Scientist: The target is the RNA-binding protein KhpA from unclassified Elusimicrobiota: MKELVEYIVKSLVDNSKEVNISIDDSEIGKVIKIKVDDSDKGRIIGKQGKIIKAIRQVVAAAATKKNEKYRVEVLE

The starting design is a 69-residue minibinder: MHVRDMPYASDEEITAFIRRAVRLLIKEGVSESDALAALRVVVGQPEVPPSTARRAMRLIRRVLHEEYN

Predicted structure:
């Protein structure tokens, strides 16, 4: 999961070296935390949120295969 | 590869980028239809010219056919 999200995010940002993907456990499942340079946050959201929605849809599809719940969070 | 580099990339370079993305998607159990939907959003970004997006979509469909079949 981390490698997939990282590969997608790095293709979209200007500052690929600032990309950090982490996965934390919570009471309700796993949380994928996307850290990018502040100047790249709009690129990860995309026009009308289309990029973050696409990332969430891919993560949800993979999570279903694992019978797990994942959330995606873009860190401040 | 950054998506803004696609207009300057060869078919081979674009295909390699797509194939690695597709193989990661398959590893995570993502269906062909969900993979297509995600890749379409990525190459459809405003900084990608329409002609480049059409070229990339042709290559995406070819890679998906090869990797999922």
């Amino acid at each position: 999961m981390k490698e997939l999200v990282e590969y997608i995010v790095k293709s979209l940002v200007d500052n690929s070296k600032e990309v950090n993907i982490s996965i934390d456990d919570s009471e309700i499942g796993k949380v994928i935390k996307i850290k990018v340079d502040d100047s790249d946050k709009g690129r990860i959201i995309g026009k009308q949120g289309k990029i973050i929605k696409a990332i969430r849809q891919v993560v949800a599809a993979a999570a279903t295969k694992k019978n797990e719940k994942y959330r995606v969070e873009v860190l401040e | 590869m950054h998506v803004r580099d696609m207009p300057y990339a060869s078919d081979e370079e674009i295909t390699a980028f797509i194939r690695r993305a597709v193989r990661l998607l398959i590893k995570e159990g993502v269906s062909e239809s969900d993979a297509l939907a995600a890749l379409r959003v990525v190459v459809g970004q405003p900084e990608v010219p329409p002609s480049t997006a059409r070229r990339a979509m042709r290559l995406i469909r070819r890679v998906l056919h090869e990797e999922y079949n």

How does it sit?

Colleague: All structures and effects on binding here are computed estimates, untested by experiment. The binder's second helix lays F17, A21, L24 and L25 along target L4, Y7 and S11, while binder E28 reaches target M1 and K66. V41, in the third helix, rests near target A54. Binder H2 and V3 hydrogen-bond to the target backbone from S11 to V13, and binder R4 and E47 form salt bridges with target D14 and R43, respectively.

Scientist: Take A21E/V42A. Binder A21 rests on target Y7, and V42, in the third helix, grazes target S11, L12 and I51. Does predicted binding improve?

Colleague: No, it declines. E21 still meets target Y7, but A42 has no steady contact, and binder L25 loses target V58. Placing a charge beside a nonpolar surface or shrinking a hydrophobic side chain could each hurt.

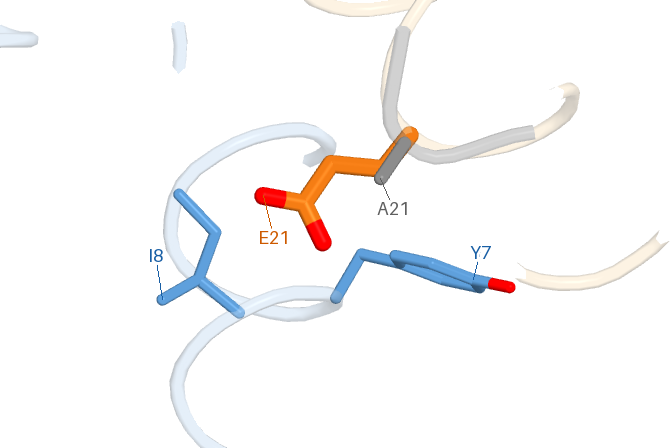
A21E is shown near target Y7 and I8, with the old side chain gray, the new one orange and target residues blue. In every panel, a dashed line is a polar contact in that particular model; some don't hold up in repeat predictions, and the text doesn't count them.

Scientist: In V3A/E47W, the original valine, in the first helix, touches target L12, and the loop glutamate pairs with target R43. True or false: predicted binding changes very little.

Colleague: False; it deteriorates sharply. A3 keeps the backbone hydrogen bond to target S11 but loses L12, while W47 only brushes target L12 and R43. A looser N-terminal segment or a poorly accommodated tryptophan may be responsible.

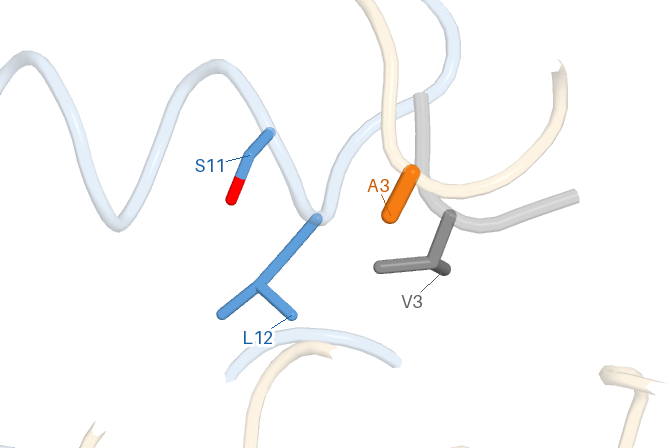
V3A is shown beside target S11 and L12.

Scientist: F17I/E28I alters the second helix. F17 lies against target Y7 and S11; E28 touches target L4, hydrogen-bonds to the M1 backbone and pairs with K66. Briefly, what happens to binding?

Colleague: It is predicted to erode severely. The variant has no reliable modelled pose, so its contacts cannot explain why.

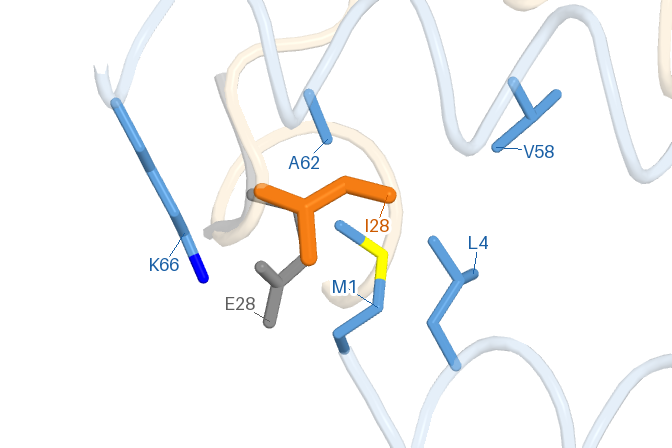
E28I is laid onto the parent's pose near target M1, L4, A62 and K66.

Scientist: L25M/V42L replaces a second-helix leucine touching target L4 and V58, and the valine that grazes target L12. Does it bind less or more avidly than the parent?

Colleague: More avidly, by prediction, and it becomes the parent. L42 nestles against target I8 and L12, while M25 keeps only target L4. Binder V3 shifts from target L12 to S11. The longer leucine plausibly fills hydrophobic space that valine hardly reaches, though the two changes are not separated.

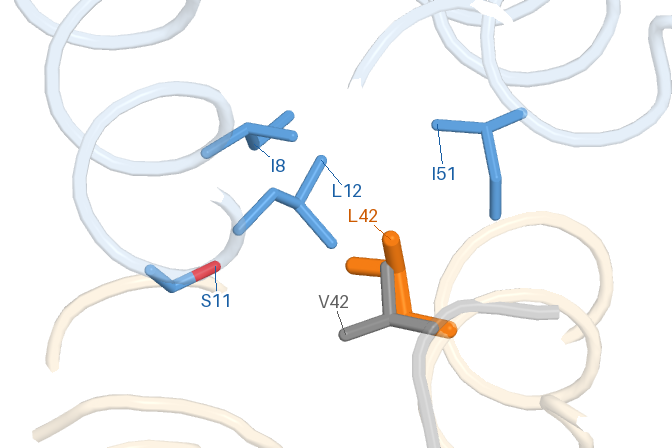
V42L is shown among target I8, S11, L12 and I51.

Scientist: R4Q/L42H replaces that leucine on target I8 and L12, plus the first-helix arginine paired with target D14. Is predicted binding better than the new parent's?

Colleague: No, it declines steeply. Q4 loses the salt bridge, H42 only skims target S11 and L12, and binder V3 loses its backbone hydrogen bond. Both the missing charge and a polar ring in a hydrophobic spot probably contribute.

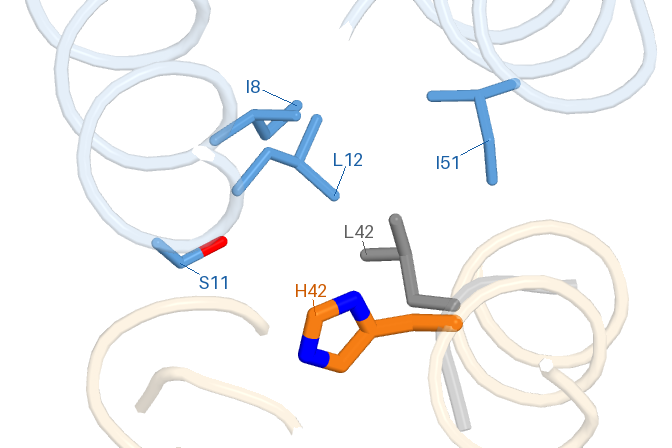
L42H is shown among target I8, S11, L12 and I51.

Scientist: A16F/L24F adds rings to the second helix, where A16 hardly reaches target Y7 and L24 sits against target E3, L4 and Y7. True or false: predicted binding barely moves.

Colleague: False; it deteriorates. Each phenylalanine has the same partners as before, and a salt bridge between binder R20 and target E3 disappears. The added bulk may disturb its neighbours without gaining contact.

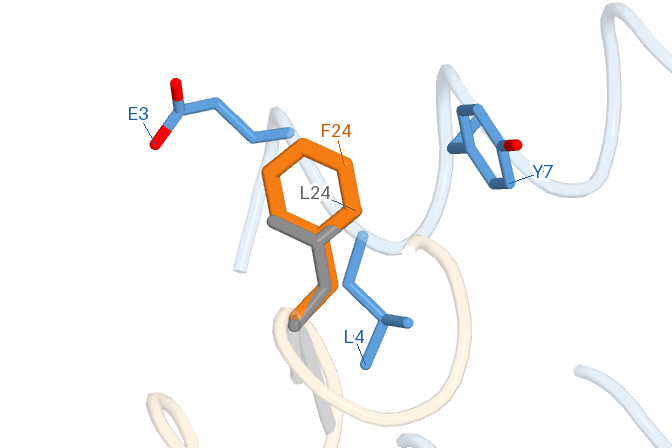
L24F is shown against target E3, L4 and Y7.

Scientist: R4W/V41M replaces the arginine paired with target D14 and the third-helix valine on target A54. What does that do to binding?

Colleague: It greatly erodes predicted binding. W4 leans on target R43, and M41 reaches target K53 as well as A54, but the salt bridge is gone. Extra packing seems a poor substitute for that charge pair, although methionine may carry its own cost.

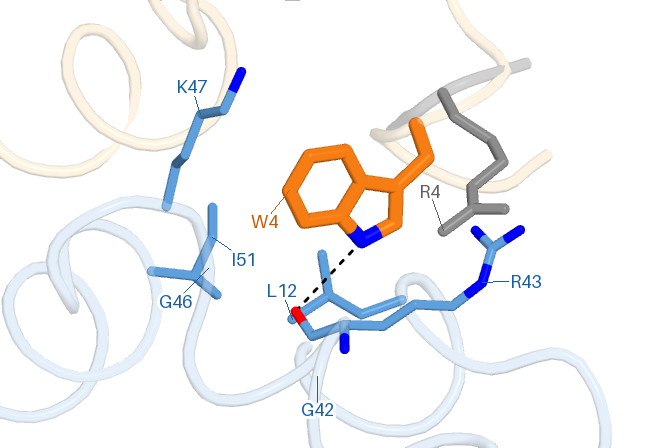
R4W is shown near target L12, R43, K47 and I51, with the old binder laid onto the new pose.

Scientist: In A21L/E28N, the original alanine touches target Y7, and the glutamate engages target M1, L4 and K66. Does this variant bind less or more avidly?

Colleague: About equally avidly, by prediction, so the parent stays. L21 reaches target Y7 and I8, while binder L42 loses I8. N28 retains the hydrogen bond to target M1 and contact with L4, but no salt bridge. A gain may offset a loss, or both changes may be nearly neutral.

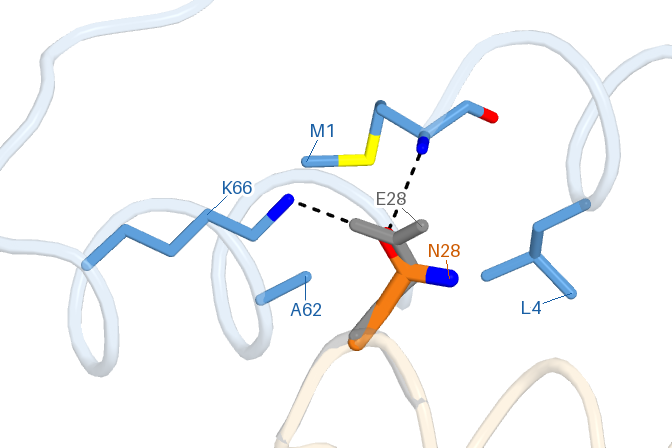
E28N is shown near target M1, L4, A62 and K66.

Scientist: R4H/V30A changes the partner of target D14 and a loop valine resting on target A62. Does predicted binding improve?

Colleague: No, it falls a long way. H4 hydrogen-bonds to target R43 instead of pairing with D14, and A30 scarcely reaches target A61 and A62. This again suggests the arginine's charge matters, though the lost loop packing could count too.

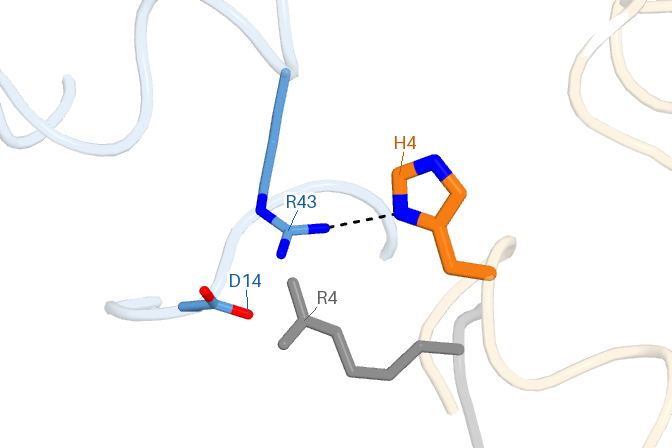
R4H is shown beside target D14 and R43.

Scientist: V41F/E47Q replaces the valine on target A54 and the glutamate paired with target R43. True or false: expected binding stays much the same.

Colleague: False; it deteriorates greatly. F41 touches target A54 and Q57, while Q47 makes no lasting contact. The ring may be too bulky against that target helix, but the contacts don't establish the cause.

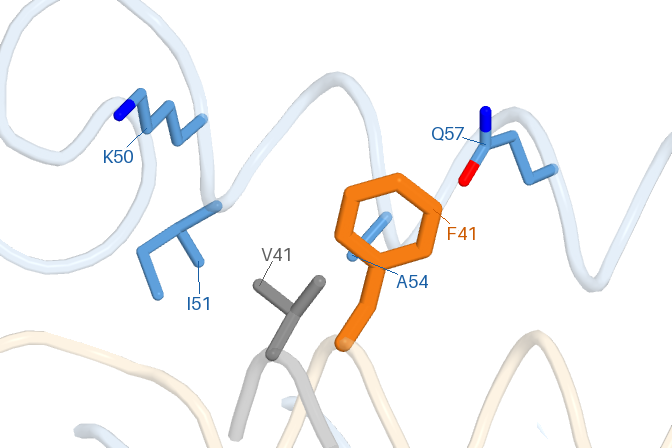
V41F is shown near target K50, I51, A54 and Q57.

Scientist: For F17Y/Q45E, the original phenylalanine lies on target Y7 and S11, and the loop glutamine on target I51. How does binding respond?

Colleague: Predicted binding erodes. Both positions keep their partners, and Y17 adds a hydrogen bond to target S11. Perhaps shielding a hydroxyl or a new charge from water costs more than that bond returns.

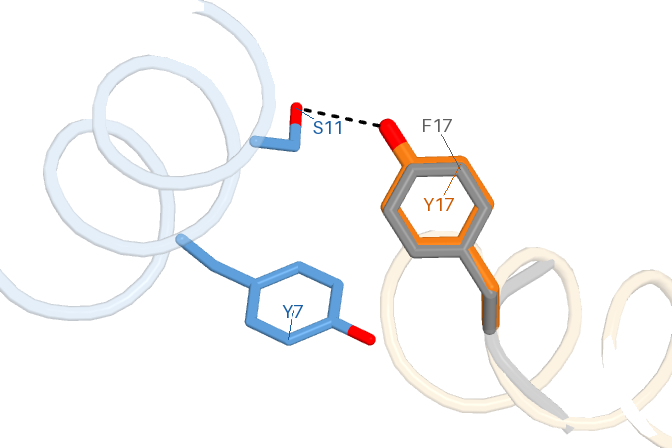
F17Y is shown against target Y7 and S11.

Scientist: L24Q/E28Y replaces the leucine on target E3, L4 and Y7 and the glutamate bridging to target K66. Is binding less or more avid?

Colleague: Far less avid, by prediction. Q24 keeps only target L4. Y28 holds target M1 and L4 but loses K66, and binder R20 loses its bridge to target E3. Reduced hydrophobic cover and fewer charge pairs probably combine.

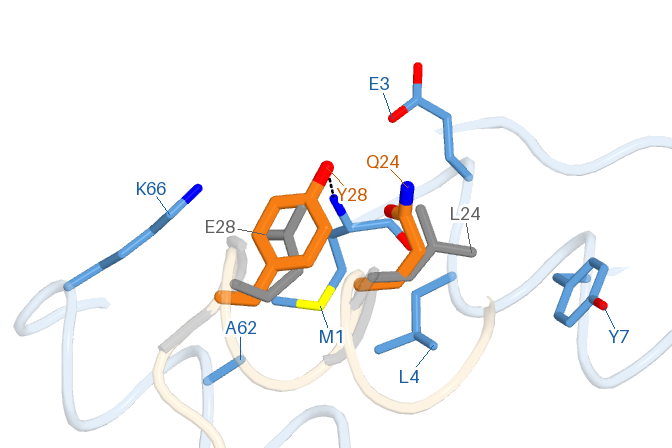
L24Q/E28Y is shown near target M1, E3, L4, Y7 and K66.

Scientist: Consider H2F/E28K. Binder H2, in the N-terminal loop, hydrogen-bonds to the target backbone at S11, L12 and V13; E28 engages target M1, L4 and K66. Is predicted binding improved?

Colleague: No, it declines sharply. F2 keeps only target S11, although the binder's own M1 gains contact with target L12, V13 and R43. K28 merely touches target M1, without the hydrogen bond, and its charge may repel target K66. Either change could contribute.

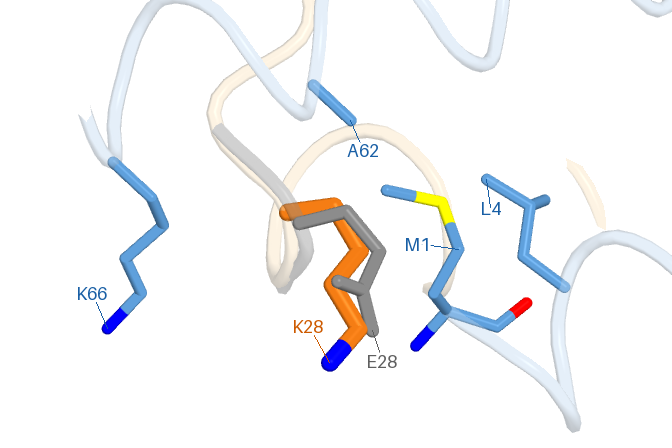
E28K is shown near target M1, L4, A62 and K66.

Scientist: A16M/E47M replaces the alanine just reaching target Y7 and the glutamate paired with target R43. True or false: predicted binding changes very little.

Colleague: True, and the parent stays. M16 still only grazes target Y7, and M47 has no stable contact. That salt bridge appears dispensable, which shifts suspicion in the earlier pairs toward V3A and V41F, without clearing their partner changes.

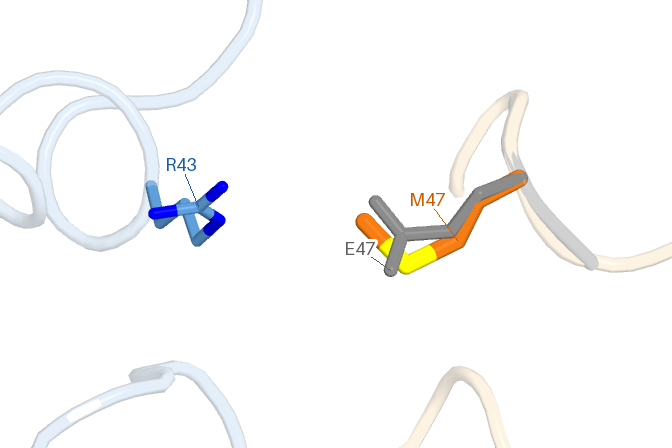
E47M is shown beside target R43.

Scientist: V3L/E28V changes the valine lying on target S11 and the glutamate engaging target M1, L4 and K66. What is the effect on binding?

Colleague: It heavily erodes predicted binding. L3 keeps the backbone hydrogen bond and shifts onto target L12. V28 gives up the glutamate's partners for target A62, which binder V30 loses. Losing the polar anchor at binder position 28 is a plausible cause, though V3L may share the blame.

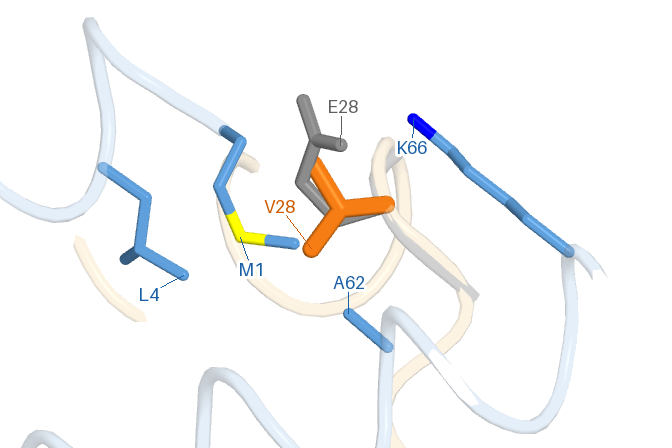
E28V is shown near target M1, L4, A62 and K66.

Scientist: H2N/A21L replaces the histidine along target S11, L12 and V13 and the alanine on target Y7. Does it bind less or more avidly than the parent?

Colleague: More avidly, by prediction, and both changes are kept. N2 retains only the hydrogen bond to the target V13 backbone. L21 spans target Y7 and I8, and binder R4 gains packing against target R43. Binder L42 loses target I8, and F17 its hydrogen bond to target Y7. Leucine may fill the space better, but A21L/E28N gives no predicted gain, so neither change earns sole credit.

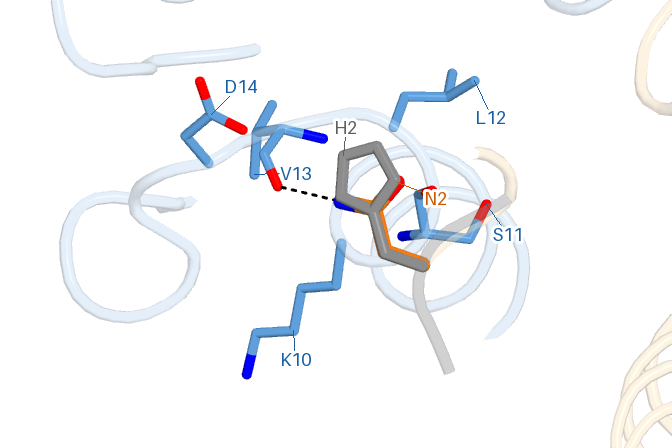
H2N is shown beside target K10, S11, L12, V13 and D14.

Scientist: Which design is best overall?

Colleague: The one carrying H2N/A21L/L25M/V42L, predicted to bind far better than the start, with a confidently modelled interface: MNVRDMPYASDEEITAFIRRLVRLMIKEGVSESDALAALRVLVGQPEVPPSTARRAMRLIRRVLHEEYN

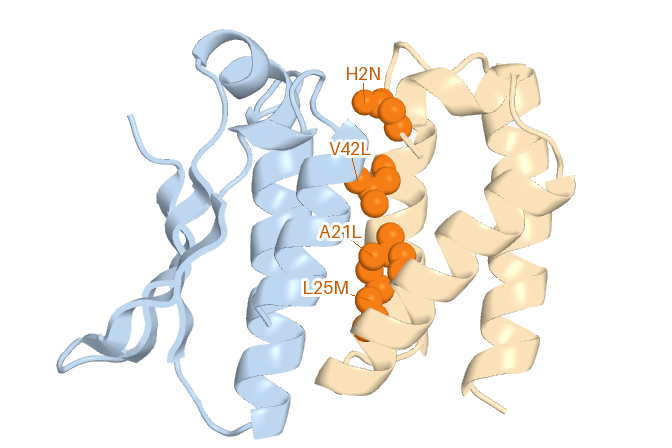
The whole final complex is shown with the target pale blue, the binder pale orange and side chains that differ from the start as orange spheres.

Scientist: What does this target want from a binder?

Colleague: Because the changes come in pairs, preferences at single positions are inferences. The predictions favor a hydrophobic centre, with binder F17, L21, L24, M25 and L42 covering target L4, Y7, I8 and L12, flanked by compact valines at binder positions 3, 30 and 41.

At the edges they favor specific polar partners: binder R4 for target D14, N2 for the target V13 backbone, and E28 for target M1 and K66. Asparagine at binder position 28, which preserves the hydrogen bond, is tolerated alongside L21. Binder positions 16 and 47 seem to contribute less, and together accept methionine.

The predictions disfavor new charges or polar groups in the centre, aromatic bulk at binder positions 24 and 41, replacing R4, and hydrophobic or positive side chains in place of E28. They favor side chains matched in size and chemistry over ones that simply touch more of the target.